Minibinder variants against bacterial cytidine deaminase

The starting design is a helical minibinder of 94 residues that lays its first helix across a bacterial cytidine deaminase, with its fourth helix meeting the target at one end of the site. All structures and binding outcomes described here come from computational prediction, and none has been measured in an experiment.

Target sequence: MGKQTTRLDQKLIDAAIEQATIRFPTGCAGAAAIYTSDGEFLTSVCFDCLNESANLCHETGAICEANRRNYTVTALVCVSRESPTGSFFILTPCGICKERLARWGFDVEVAVPHESGPTQWIAKTLSEVQRFYWGKPGARDGLNERK

Starting binder sequence: SENMTPAEKEIARFQSRHMLHKMIDKTKLALKYLPDDEESEETREQLKDILKNTKALLAKVDKVKDVDEIAQMIEDFFDDQIEKHGALFIYFNV

The predicted pose of the binder on its target:
Amino acid sequence: MGKQTTRLDQKLIDAAIEQATIRFPTGCAGAAAIYTSDGEFLTSVCFDCLNESANLCHETGAICEANRRNYTVTALVCVSRESPTGSFFILTPCGICKERLARWGFDVEVAVPHESGPTQWIAKTLSEVQRFYWGKPGARDGLNERK
Amino acid sequence: SENMTPAEKEIARFQSRHMLHKMIDKTKLALKYLPDDEESEETREQLKDILKNTKALLAKVDKVKDVDEIAQMIEDFFDDQIEKHGALFIYFNV
Repeated sequence: MGKQTTRLDQKLIDAAIEQATIRFPTGCAGAAAIYTSDGEFLTSVCFDCLNESANLCHETGAICEANRRNYTVTALVCVSRESPTGSFFILTPCGICKERLARWGFDVEVAVPHESGPTQWIAKTLSEVQRFYWGKPGARDGLNERK
Repeated sequence: SENMTPAEKEIARFQSRHMLHKMIDKTKLALKYLPDDEESEETREQLKDILKNTKALLAKVDKVKDVDEIAQMIEDFFDDQIEKHGALFIYFNV
């Protein structure tokens, strides 16, 4: 029985929230979740080190697992909360994570905060959130001006 | 900051507070695993001071809504802690 490719939906957000809550029942909590083209999802949490420069973001574990299994990533969400009584906020993927996702194409969907508040989300494609992409017209124009 | 939407301001304030919570947690972790010997005593005192001062900053930030003011408070705090604790603070937070 073949697996179904799933677009970003509330089920994926809920999976990230569940992972964050299970791993961090007290204090700050955060997690990421991804869908793969075979209809599975993977979750991961950040790895915070004593040296800040060694930290791994919420998405890294799931992205690495998808690559290890040779899965294609189709959607990603990152969530975080400040405390056990706080609400989970939807966080836009950082520049490094957007670069990593681009290897699976610019149709990959990511959750971003809804304009009405950061506890609600909307789906955007990587192409809609990517400020710089070396193949886009004009992406390198500013580099010459800085020289 | 004046071009930020209300949601963006709320996220920025959240991220600032979240960073302070993470700094507190990692300082507690460092204190937990620091060897219990005389050679570590100066470092232990520094970590306790960092922990106390970071908690105090978080309490102050809790009372502030202006994201630019919070950013300045954090910058001033980093400068103060780097001056006071040097390489130890830099290792954990910079």

Early in helix 1, binder E10, I11 and F14 cover a patch that includes target F89, P113 and P118. In the middle, binder R17, H18 and H21 face target C28 and E82, with R17 forming a salt bridge to the glutamate. Further along, binder K22 and K26 pair with target D48 and E52 respectively, while binder L29 joins Y91 and F92 of helix 4 around target L50. Each mutant is compared with the parent, meaning the best design up to that point, and all changes are in the binder.

The first mutant, E10V in helix 1, has reduced predicted binding. In the parent, the glutamate lies against target F89 and P118. Valine is shorter and less favorable in a helix, either of which could matter, but the mutant cannot be placed reliably on the target, so its contacts offer no explanation. E10 stays.

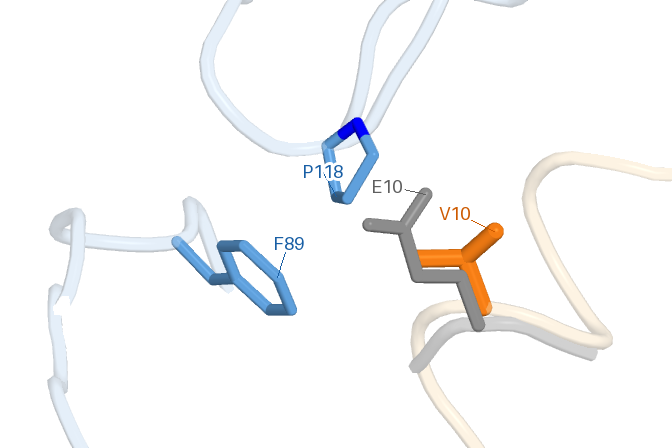
E10V beside target F89 and P118, with the old side chain in gray, the new one in orange and the target residues in blue. In every panel, a dashed line is a polar contact in that particular model; the description keeps to bonds found in a majority of the models.

With H21R, midway along helix 1, predicted binding is essentially unchanged. The histidine rests against target C28 and E82. An arginine could in principle pair with that glutamate, but its modelled position is too uncertain to tell, and the change is not kept.

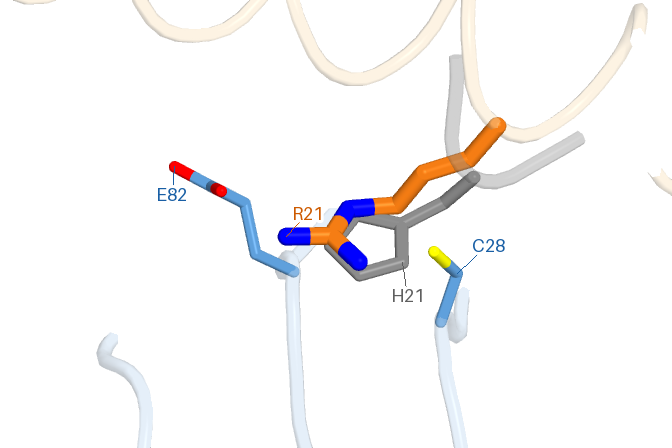
H21R shown with target C28 and E82.

F92M, in helix 4, improves predicted binding. The phenylalanine sits against target L50, whereas the methionine only grazes L50 and E52. Two hydrogen bonds appear elsewhere, one from binder H18 to target S80 and one between the backbones of binder Y91 and target E52. Replacing a rigid ring with a flexible side chain may let the neighboring backbone settle against the target. This mutant becomes the parent.

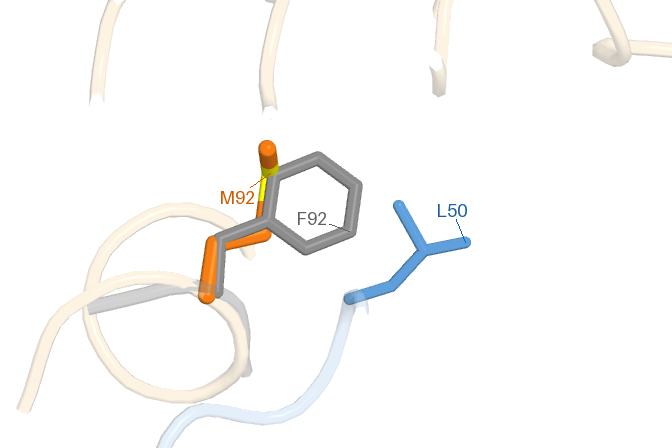
F92M next to target L50.

The next mutant combines A30M in helix 1 with V94R at the binder's C terminus, and predicted binding is greatly reduced. In the parent, A30 just reaches target L50 and V94 just reaches target E52. Both replacements are larger, so crowding is possible, but there is no dependable model of their contacts and the loss cannot be assigned to either one. Both are dropped.

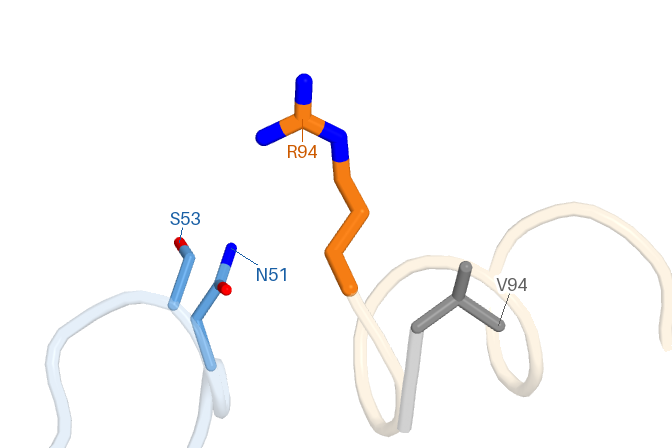
V94R with target N51 and S53.

Predicted binding is reduced by K22L in helix 1. The lysine forms a salt bridge with target D48, while the leucine makes only slight contact with it. The likely cost is the lost charge pair, since a hydrocarbon side chain has little to offer a carboxylate. The parent keeps K22.

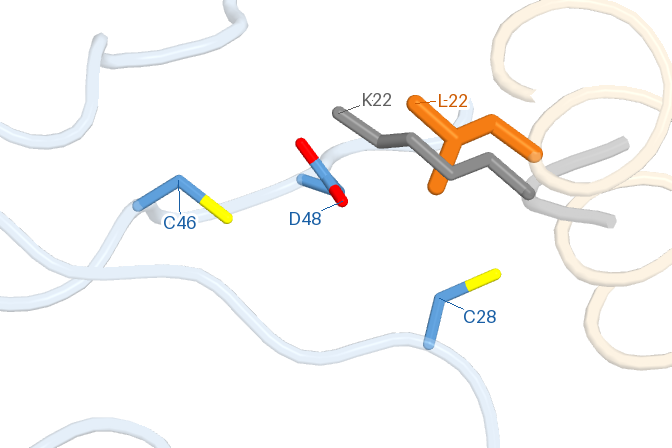
K22L among target C28, C46 and D48.

H18I, in the middle of helix 1, greatly improves predicted binding. The histidine contacts target C28 and hydrogen bonds to target S80. Isoleucine gives up that bond and fits against both C28 and E82. Nearby, binder H21 gains a hydrogen bond to target E82, and binder K22 lies more closely against target D48. This suggests that a compact nonpolar side chain, with well-seated neighbors, is worth more here than the histidine's hydrogen bond. The parent now carries H18I and F92M.

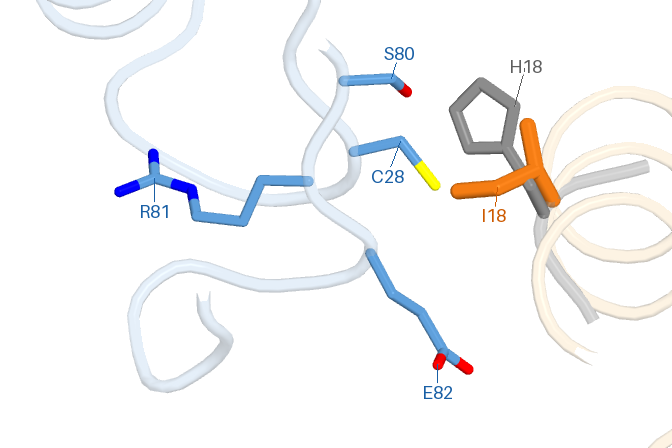
H18I facing target C28, S80, R81 and E82.

Near the beginning of helix 1, A7T gives improved predicted binding. Alanine only skims target H114, E115 and G117. Threonine hydrogen bonds to the backbone of target E115 and G117 and nestles against G117 and P118. Loops often leave backbone groups free for a partner, and threonine seems to suit this one by supplying both a hydroxyl and a little nonpolar surface. A7T joins the parent.

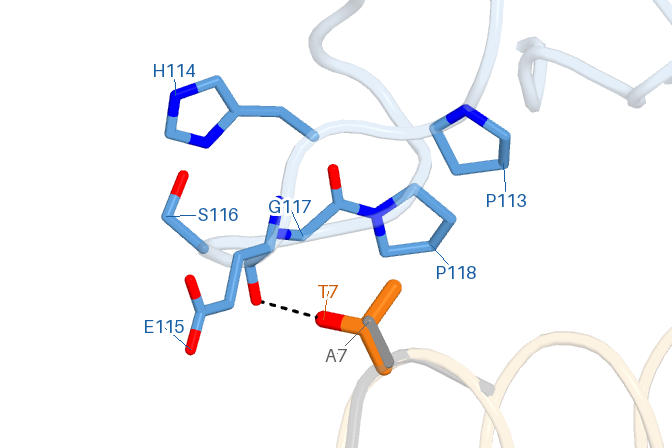
A7T alongside the target stretch from P113 to P118.

N93F, at the end of helix 4, leaves predicted binding about the same. Asparagine and phenylalanine each make only marginal contact with target E52, so the ring appears to find no surface to cover. Binder K26 gains a hydrogen bond to the backbone of target C49, without evident benefit. N93 is retained.

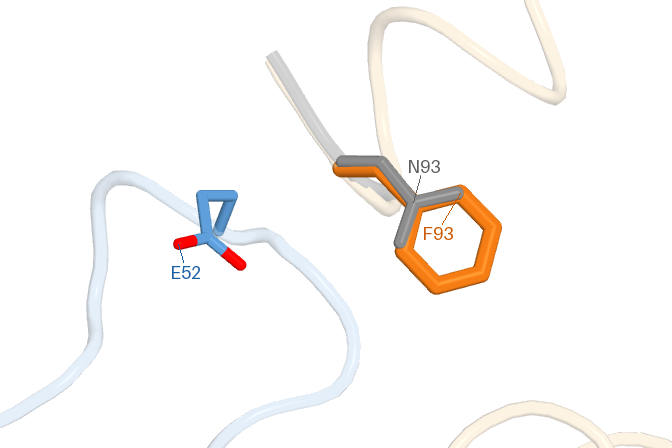
N93F near target E52.

Predicted binding is also about level for F14L in helix 1. The phenylalanine spans target S80, R81, E82 and F89, and the smaller leucine keeps only F89. Binder I11, Q15 and I18 now contact F89 as well, while binder E10 loses its contact there. This rearrangement may compensate for the missing ring. The parent keeps F14.

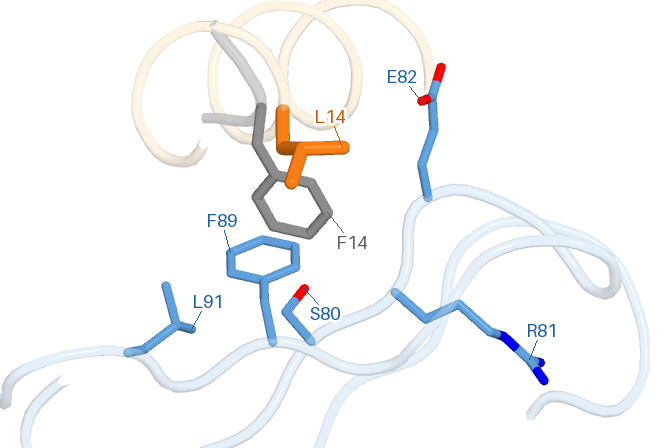
F14L with target S80, R81, E82, F89 and L91.

The H21K mutant shows no clear difference in predicted binding. Like histidine, lysine lies against target C28. It replaces the histidine's packing and hydrogen bond at target E82 with a salt bridge and a hydrogen bond to that residue's backbone, while binder R17 loses its close packing there. The new charge pair apparently amounts to an even trade at a glutamate that already has a positive partner, and H21 stays.

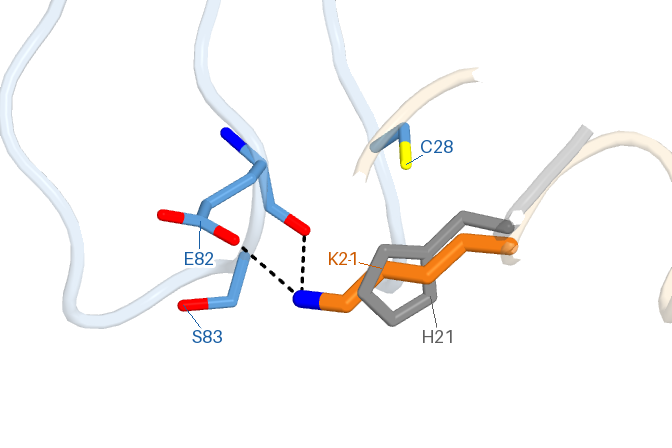
H21K beside target C28, E82 and S83.

M92L revisits helix 4 and leaves predicted binding effectively unchanged. Leucine, like methionine, just brushes target L50 and E52. Their similar showing suggests that the earlier gain at this position owes more to removing phenylalanine than to anything specific to methionine. M92 remains in the parent.

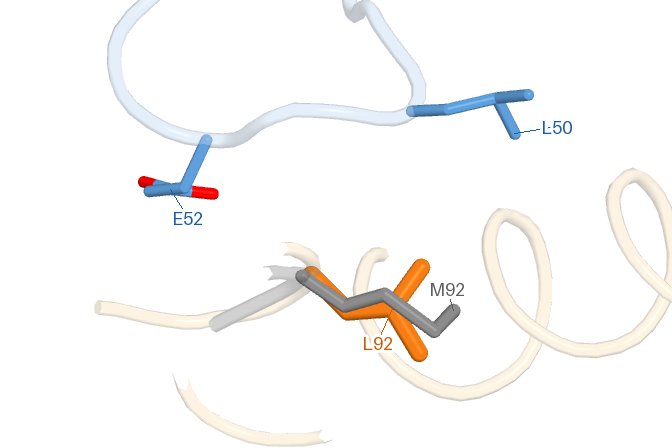
M92L shown with target L50 and E52.

With K22H, predicted binding is reduced. The parent's lysine both lies against target D48 and forms a salt bridge with it, whereas histidine makes only glancing contact with target C28 and D48. Histidine is shorter and mostly uncharged at neutral pH. Together with K22L, this points to a need for reach and positive charge at this position, and the lysine is kept.

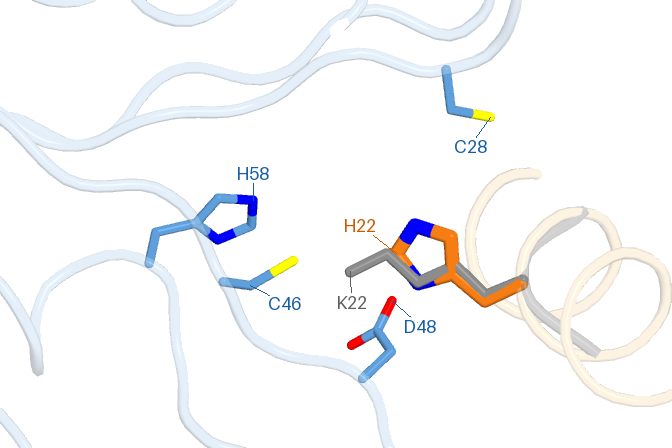
K22H near target C28, C46, D48 and H58.

I18S sharply reduces predicted binding. Where isoleucine fits against target C28 and E82, serine hardly reaches E82. The hydrogen bond from binder H21 to target E82 and the packing of binder K22 against target D48, both of which arrive with H18I, disappear. With both serine and histidine trailing isoleucine, nonpolar bulk at position 18 seems to support this whole stretch of the interface. I18 stays.

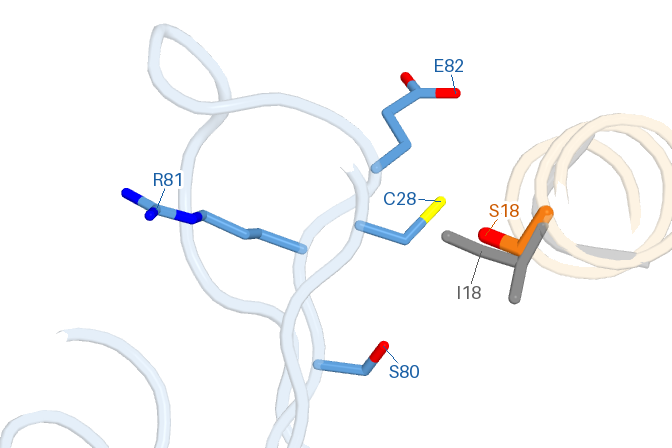
I18S opposite target C28, S80, R81 and E82.

For F14R, predicted binding is roughly unchanged. Arginine keeps the ring's contacts with target E82 and F89, loses those with S80 and R81, and adds a salt bridge to E82 and hydrogen bonds to the side chain and backbone of target S87. Binder I11 and Q15 gain contact with target F89, and binder I18 with target R81. Against that, binder E10 parts from F89, and binder H21 loses both its packing and its hydrogen bond at E82. The gains and losses appear to cancel, and the change is not carried forward.

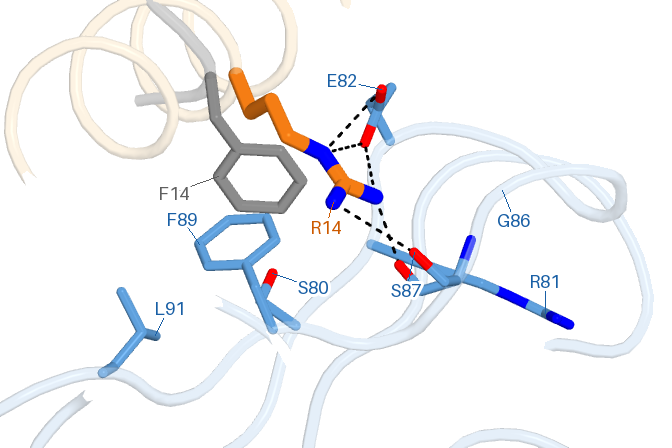
F14R among target residues including R81, E82, S87 and F89.

Made together in helix 1, R17K and Y33L improve predicted binding. Lysine preserves the arginine's packing and salt bridge with target E82. The tyrosine at position 33 has no consistent contact with the target, and the leucine lightly touches target L50. These small differences do not clearly explain the gain, and neither change is tested alone, so neither can take the credit. Both are kept.

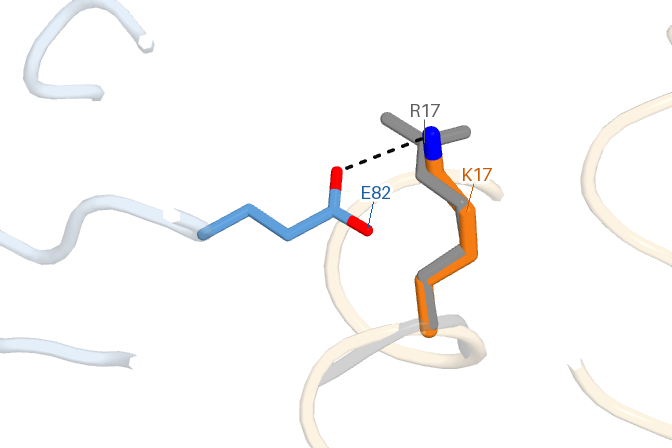
R17K next to target E82.

The best design overall carries A7T, R17K, H18I, Y33L and F92M. Its predicted binding is greatly improved over the starting design, and its interface is modelled with confidence.

Final binder sequence: SENMTPTEKEIARFQSKIMLHKMIDKTKLALKLLPDDEESEETREQLKDILKNTKALLAKVDKVKDVDEIAQMIEDFFDDQIEKHGALFIYMNV

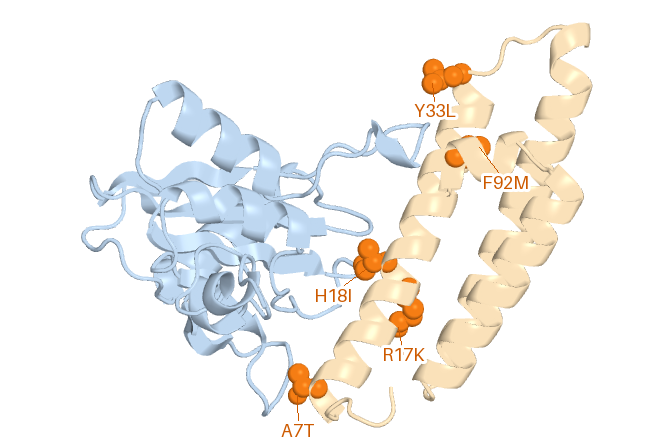
The whole final complex, with the target in pale blue, the binder in pale orange and the side chains that differ from the start as orange spheres.

Against this target, the predictions favor a long helix with a nonpolar center and positive charges placed opposite the target's acidic residues. The clearest preferences are a branched hydrophobic side chain at binder position 18 against target C28 and E82, a lysine at 22 that reaches target D48, and a threonine at 7 that hydrogen bonds to the backbone of target E115 and G117. Glutamate is preferred to valine at 10, beside target F89 and P118. The best design also pairs binder K17 with target E82 and binder K26 with target E52, sets binder I11 against target P113 and P118, and places binder L29 and Y91 against target L50, although none of these positions is tested on its own.

There is more freedom at binder position 14, where phenylalanine, leucine and arginine fare alike, and at 21, where histidine, lysine and arginine do. At 92, methionine or leucine is favored over phenylalanine. The predictions argue against a small or polar residue at 18, losing the lysine at 22, and combining A30M with V94R. They also show no net benefit from extra salt bridges to target E82 when these come at the expense of contacts the binder already makes.